The target is a DUF4333 domain-containing protein from Mycobacteriaceae: MLAVEAVALLVGISMLRTSKTIELDINQAQRGVEQVLTDTVSGYGVTNISNVRCNGGVNPPVKKDGTFKCEATVDGRQRQITVVFVDDGGTYEVGGPTG

The starting design is a 92-residue minibinder: QQRRQRKLSRRQWRKIRRALRALRRRLRRRRGGNATIHVAMPLDDDDDDDPLWVVISATLPDDDDDIEFRFTVYDNPGKGFSEVWQQPLSED

This is the structural model for those sequences.
């Protein structure tokens, strides 16, 4: 009886010690990428952009130098945008559209 | 001392300054005049309700030692204010 209770407690403690991974909310990031592309003051100033989709809708881990890709329609053409984390704090660099 | 008028907390300004330092380091590695880097980041203030968002460009024109930072802070639904700062490329 007592050994079973001790095992259950140890398993419960182990489950509470799961590691934390910081991830970027990809839906918010897609809006941020679009803002960087379109902003005329602090961004690229691109016009006629739509359908920005990043990383297949999957939250990427936030790690310096980590990358993910976005796709967007620019002037009726599908273009690719490479995004790179510049720190571990969630700042990401948005590359210009290529394709 | 001089930037209390902008509805950002001290922690939010610290996050912006940290981002500017990271951009300075990236510009150092890229060599060449007219280098520009564009970034974004969420600007949370210990609360996930209504996070602010910032877009930043960093430009090193004409092999100058002075970087021009332009940033725009957005709130929901995208209202924002912009700032332009100049800082030396080297911290030394």
């Amino acid at each position: 009886m007592l050994a079973v209770e001790a095992v259950a407690l140890l398993v419960g403690i182990s489950m509470l010690r799961t590691s934390k991974t910081i991830e970027l909310d990809i839906n918010q990031a897609q809006r941020g990428v679009e803002q960087v592309l379109t902003d005329t003051v602090s961004g690229y100033g691109v016009t006629n952009i739509s359908n920005v989709r990043c990383n297949g809708g999957v939250n990427p881990p936030v790690k310096k130098d980590g990358t993910f890709k976005c796709e967007a329609t620019v002037d009726g053409r599908q273009r690719q945008i490479t995004v790179v984390f510049v720190d571990d704090g969630g700042t990401y660099e948005v590359g210009g559209p290529t394709g | 001392q001089q930037r209390r008028q902008r509805k950002l907390s001290r922690r939010q300004w610290r996050k912006i300054r940290r981002a500017l330092r990271a951009l300075r380091r990236r510009l150092r590695r890229r060599r060449g005049g007219n280098a520009t880097i564009h970034v974004a980041m969420p600007l949370d203030d210990d609360d996930d309700d209504d996070p602010l968002w910032v877009v930043i460009s960093a430009t090193l024109p004409d092999d100058d030692d002075d970087i021009e930072f332009r940033f725009t802070v957005y709130d929901n639904p995208g209202k924002g204010f912009s700032e332009v700062w100049q800082q030396p490329l080297s911290e030394d």

The site has two sides. On one, the binder's first strand pairs with a target strand, through backbone hydrogen bonds from H38 to target V94 and from A40 to target Y92. Nearby, R26 and R30 on the binder's second helix form salt bridges with target E93. On the other side, the binder's second and third strands cover the target helix around Q35 and the following loop around S42.

All structures and binding effects here are computational predictions, not measurements. Mutations are always in the binder.

## Variant 1: A22L

A22, on the second helix, only grazes target V86. Checked in silico, leucine looks like an upgrade, and it is kept. It packs against target V86 and D87, probably filling space that alanine is too short to reach.

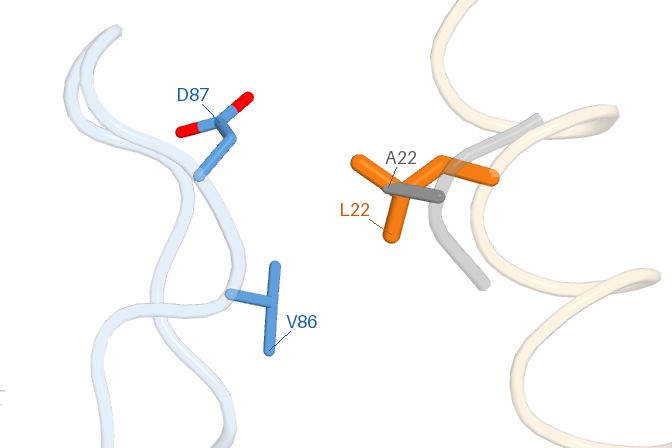
A22L beside target V86 and D87, with the old side chain gray, the new one orange and target residues blue. Here and below, any dashes link polar atoms that lie close in one sampled model; a bond that most other predictions lack is treated as absent in the text.

## Variant 2: A35P, W53L, D65E, T72S

W53, on the second strand, rests on target Q35, while T72, on the third, hydrogen-bonds to target D39 and S42. Binder loop residues A35 and D65 make no lasting contact. Predicted engagement is essentially unchanged, and the set is dropped. L53 lies against target G32 and Q35, and S72 preserves the hydrogen bonds, so smaller side chains seem adequate at both positions.

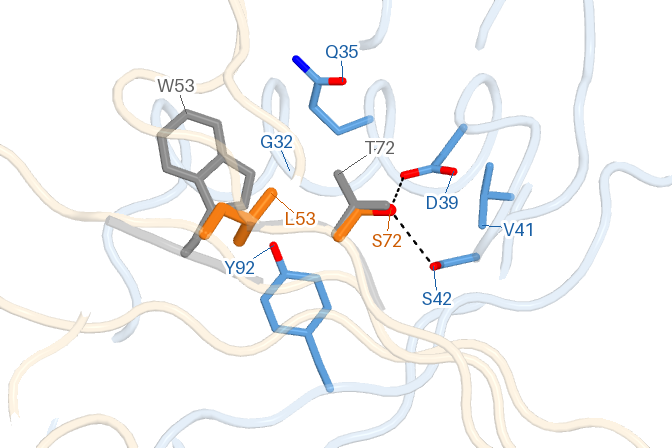
T72S and W53L, with target G32, Q35, D39 and S42.

## Variant 3: I37V

I37, on the first strand, packs against target E93. The computed effect is unfavorable for binding, so isoleucine stays. Valine still touches the same residue; it may cover less of it, but the contacts do not explain the loss.

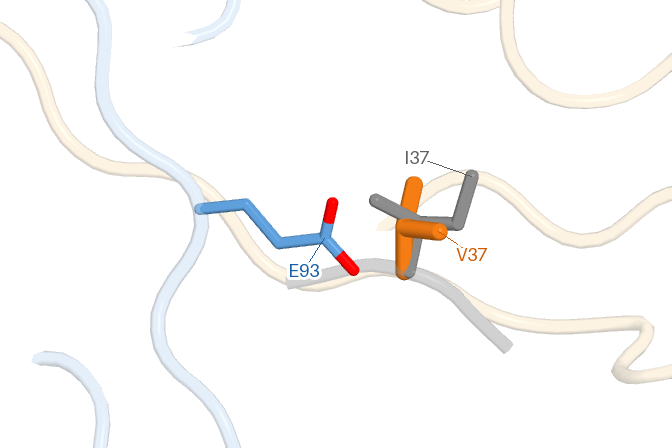
I37V beside target E93.

## Variant 4: R30Q, V55P, S57D

R30 pairs with target E93. On the second strand, V55 sits against target Q35, V36 and S42, and S57 also meets that serine. Relative to the best design so far, the modelled association is much weaker, and the variant is discarded. No reliable bound arrangement emerges. Proline could distort the strand, glutamine gives up a charge, and aspartate adds one near target D39, but these effects cannot be separated.

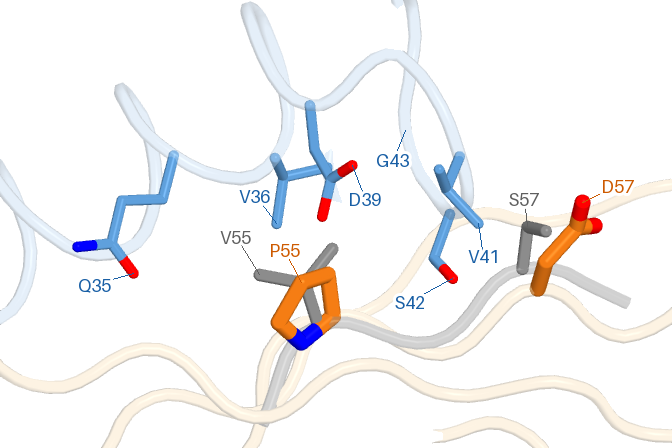
V55P and S57D, with target Q35, V36, D39 and S42.

## Variant 5: R26M

R26 lies on target V86 and forms a salt bridge with target E93. In silico, methionine looks like a wash, and it is not adopted. The packing survives without the bridge, suggesting that this charge is dispensable, perhaps because R30 pairs with the same glutamate.

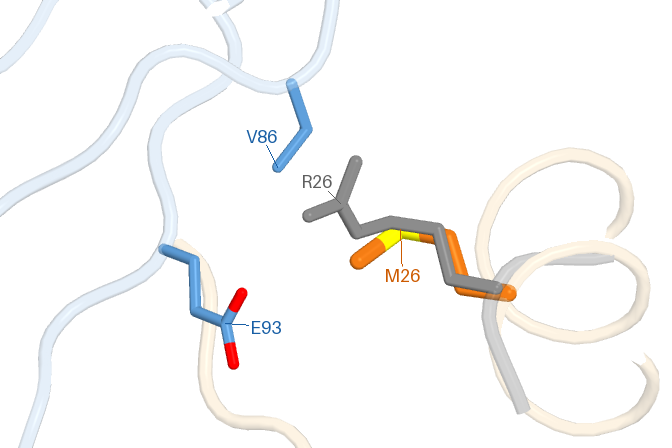
R26M with target V86 and E93.

## Variant 6: Y74Q

Y74, on the third strand, leans on target Q35 and hydrogen-bonds to target D39. Predicted engagement wanes, so tyrosine is retained. Glutamine merely brushes target Q35 and loses the hydrogen bond. The ring probably supplies both a packing surface and the reach to place a hydroxyl at the carboxylate.

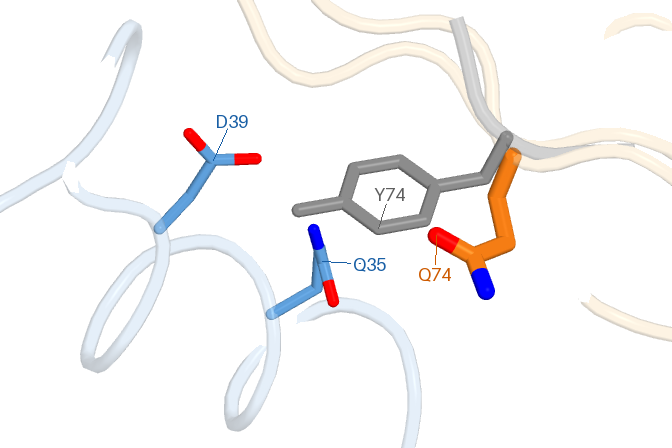
Y74Q with target Q35 and D39.

## Variant 7: D75K

D75 sits in a binder loop with no persistent target contact. The computed effect is neutral, and aspartate stays. Lysine finds no partner either, which probably explains why reversing the charge matters so little.

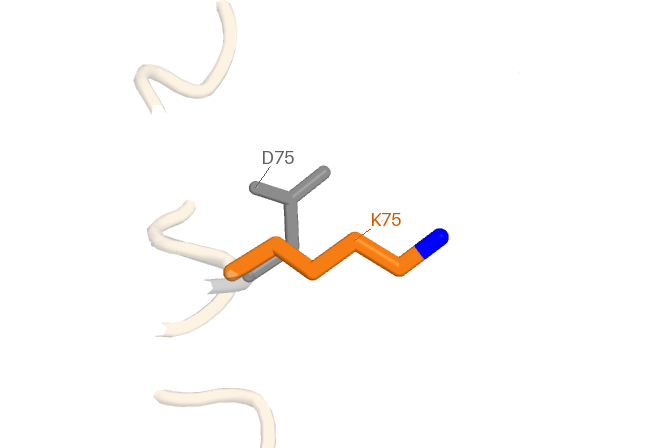
D75K, with no target residue near enough to draw.

## Variant 8: R26F, V55E, R70I, S82I

R26 contacts target V86 and E93, and V55 meets target Q35, V36 and S42. R70, on the third strand, lies along target V41 and S42, and S82, on the fourth, touches that valine too. Against the best design so far, the predicted association weakens sharply, and none is kept. The binder cannot be placed with confidence. Burying a charge at position 55 is a plausible cause, though it is not tested alone.

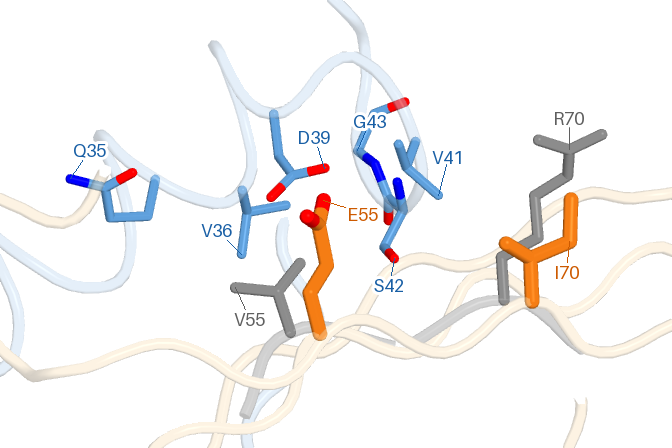
V55E and R70I laid onto the earlier design's pose, with target Q35, V36, V41 and S42.

## Variant 9: M41A

M41, on the first strand, rests against target T91. Checked computationally, alanine comes out about even and is not carried forward. It keeps that contact, and binder P42 now packs against target G90, so methionine's length seems to add little.

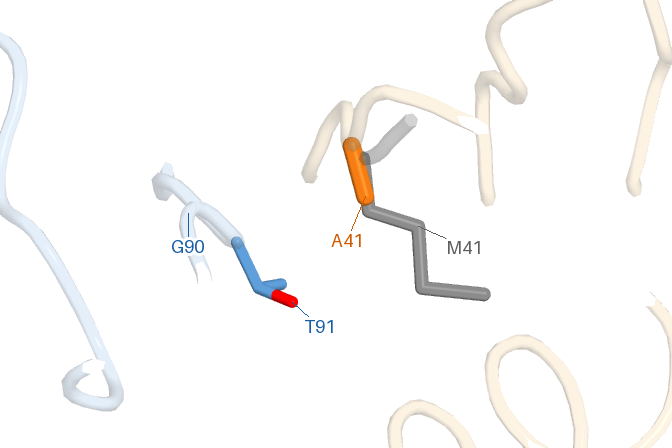
M41A with target G90 and T91.

## Variant 10: R26V, I37Y, V55W, Y74L

R26 and I37 both meet target E93, with R26 also on target V86. V55 packs where the target helix meets the loop, and Y74 spans target Q35 and D39. Modelled engagement falls steeply, and the set is rejected. With no trustworthy complex to inspect, I can only suspect that tryptophan crowds position 55 and that losing the Y74 hydroxyl adds to the cost.

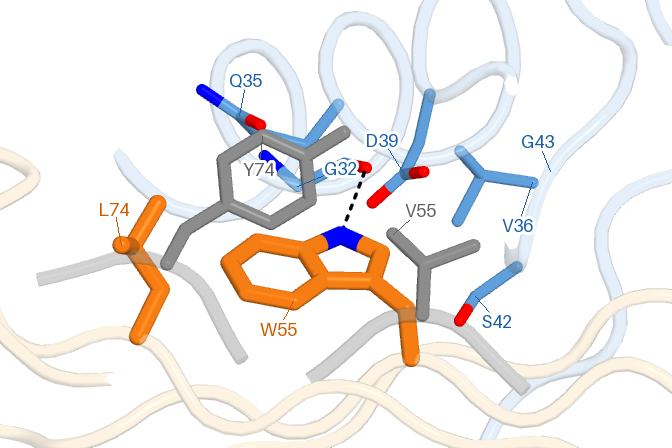
V55W and Y74L, with target Q35, V36, D39 and S42.

## Variant 11: H38R

H38 packs against target V36, G43 and Y44 and hydrogen-bonds to the backbone of target S42 and V94. The predicted effect on binding is neutral, so histidine remains. Arginine keeps the strand pairing, still lies against target G43 and Y44, and bonds to the G43 backbone, apparently an even trade.

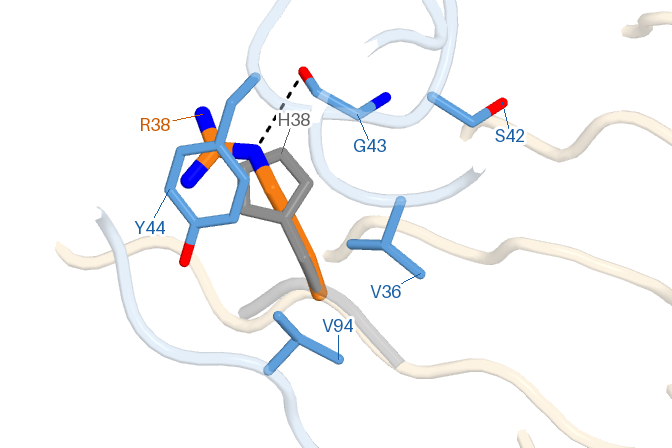
H38R among target V36, S42, G43, Y44 and V94.

## Variant 12: L22F, M41Y, I56V, F71G

L22 covers target V86 and D87, and M41 touches target T91. I56, on the second strand, skims target S42, to which F71, on the third, makes a backbone hydrogen bond. Compared with the best design so far, the computed association is far weaker, and all are dropped. F22 loses target D87 and G71 loses the hydrogen bond, while Y41 and V56 keep their neighbors. Replacing a large hydrophobic residue with glycine may also loosen the binder's sheet.

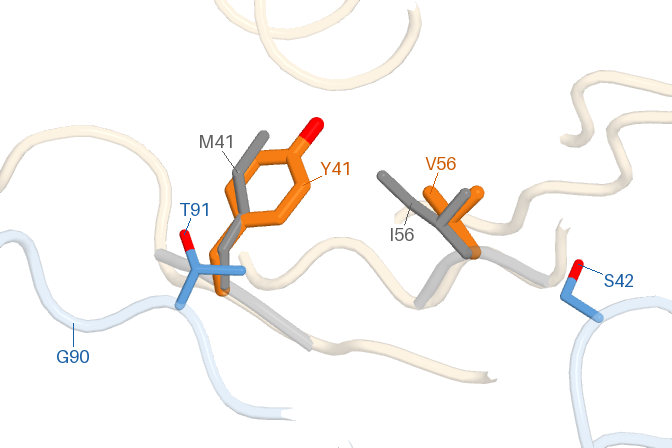
M41Y and I56V, with target S42, G90 and T91.

## Variant 13: R11K, P42M, W53L, P77G

P42, on the first strand, grazes target G90, and W53 rests on target Q35. R11, on the second helix, and P77, in a loop, have no stable target partner. In silico this looks like an upgrade, and all four are kept.

L53 packs against target G32 and Q35, and M42 brushes target Q28. Binder H38 moves a hydrogen bond from target S42 to G43, while T72 loses its bond to target D39. Leucine may fit the helix more closely, but it was also in variant 2 without a net gain, so the credit belongs to the combination.

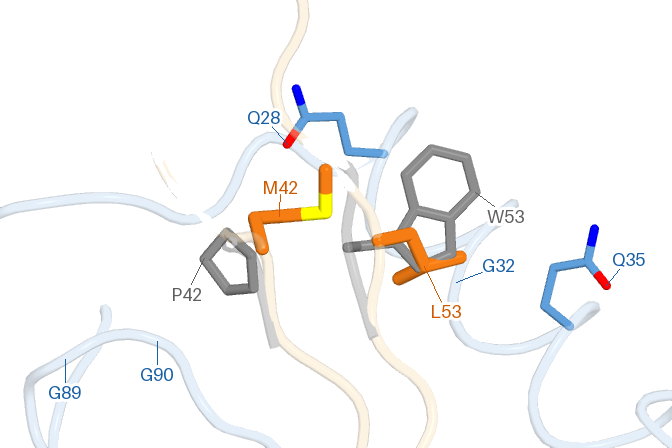
W53L and P42M, with target Q28, G32, Q35 and G90.

## Variant 14: H38E, A40Y, Y74H

H38 and A40 make the backbone pairing with target V94 and Y92, and Y74 now hydrogen-bonds to target Q35 and D39. Predicted engagement drops drastically, and the variant is set aside. It has no dependable binding geometry. An acid or a bulky ring could disturb the paired strand, and histidine may not reach as far as Y74 does.

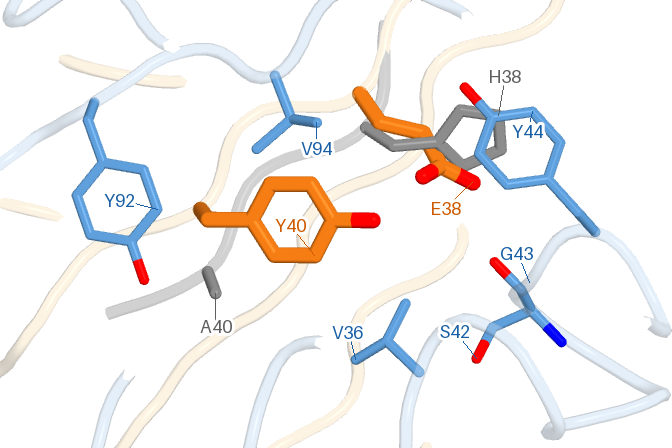
H38E and A40Y, with target V36, Y44, Y92 and V94.

## Variant 15: D49G, I67V, G80R

D49 is in a binder loop, I67 on the third strand and G80 on the fourth, none in steady contact with the target. The computed effect is favorable for binding, and all three are carried forward. The new residues make no steady contact either, although T72 now packs against target D39. An indirect effect on fold or overall charge is possible, but the contacts leave the gain largely unexplained.

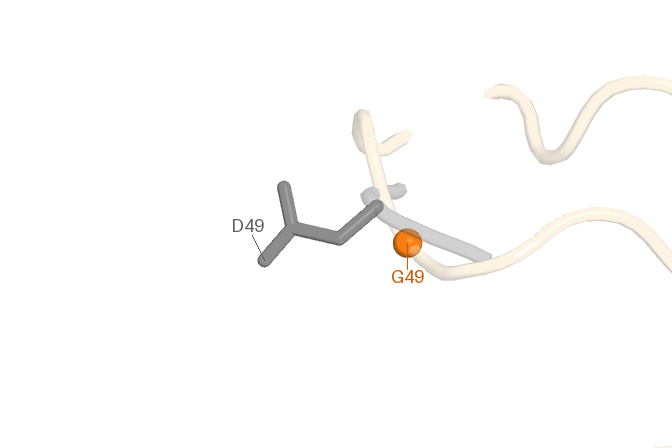
D49G, with no target residue close enough to show.

## Variant 16: K11R, R31L, T72S

T72 packs against target D39 and hydrogen-bonds to target S42, while binder K11 and loop residue R31 have no regular target contact. Relative to the best design so far, the predicted association hardly changes, and the set is not kept. S72 hydrogen-bonds to both target residues, and binder K79 gains a salt bridge to target D39. As in variant 2, threonine's methyl group seems optional.

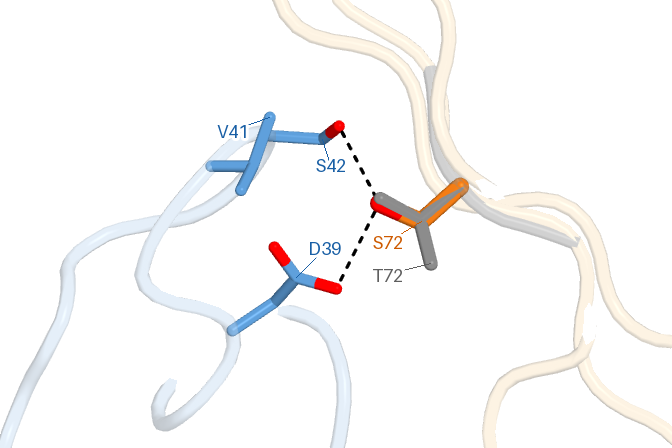
T72S with target D39, V41 and S42.

## Variant 17: R26Q, R30N, H38R, S57P

R26 and R30 both pair with target E93, and H38 sits against target V36, G43 and Y44. S57 now shares a backbone hydrogen bond with target S42. Checked in silico, this looks like a major downgrade, and it is discarded.

Both salt bridges disappear. P57, which has no amide hydrogen, loses the backbone bond, and binder R70 also lets go of target S42. Since H38R alone was neutral on an earlier design, the lost charges and the proline are the likelier causes.

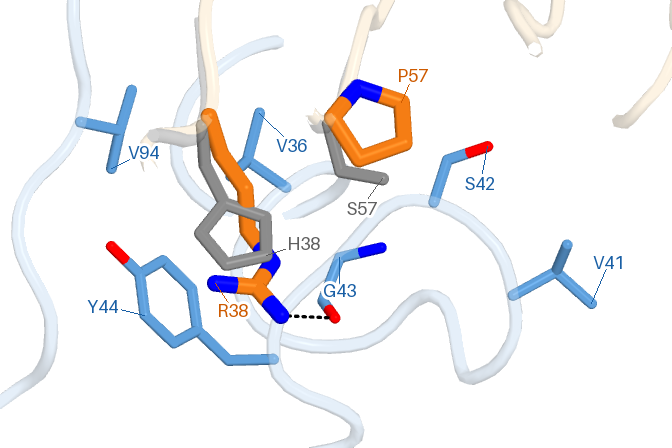
H38R and S57P, with target V36, S42, G43, Y44 and V94.

## The final design

The best design overall is variant 15: QQRRQRKLSRKQWRKIRRALRLLRRRLRRRRGGNATIHVAMMLDDDDDGDPLLVVISATLPDDDDDVEFRFTVYDNGGKRFSEVWQQPLSED

It carries R11K, A22L, P42M, D49G, W53L, I67V, P77G and G80R. Its interface is confidently modelled, and it is predicted to be a far better binder than the starting design.

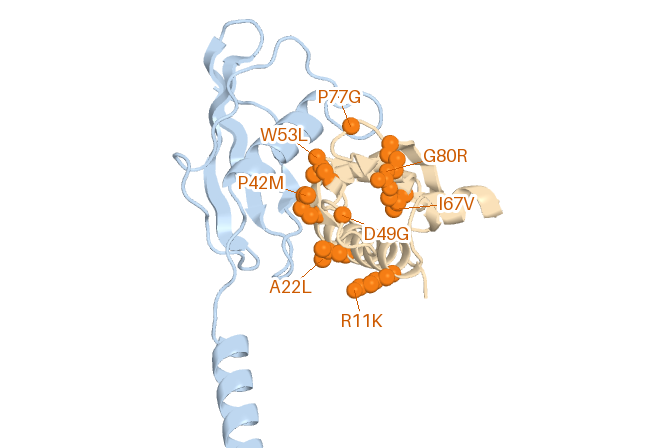
The final complex, with the target pale blue, the binder pale orange and side chains that differ from the start as orange spheres.

## What this target wants

Along the target strand, the predictions favor backbone pairing through binder positions 38 and 40, with histidine or arginine at 38 and alanine retained at 40. Isoleucine is preferred to valine at 37, while 41 can be small. On the binder's helix, leucine at 22 against target V86 and D87 is the only gain traced to a single mutation. A positive charge near target E93 seems worth keeping, though methionine serves at 26 when R30 is present.

Across the target helix and loop, the favored design has leucine at 53, a compact valine at 55, and a tyrosine at 74 that reaches target D39. Position 72 takes either threonine or serine, and the backbone at 57 and 70 to 72 hydrogen-bonds to target S42.

The predictions argue against shortening Y74. They also caution against proline at 55 or 57, glycine at 71, charge or bulk at 55, and an acid at 38 or a large ring at 40, although each of these appears only alongside other mutations.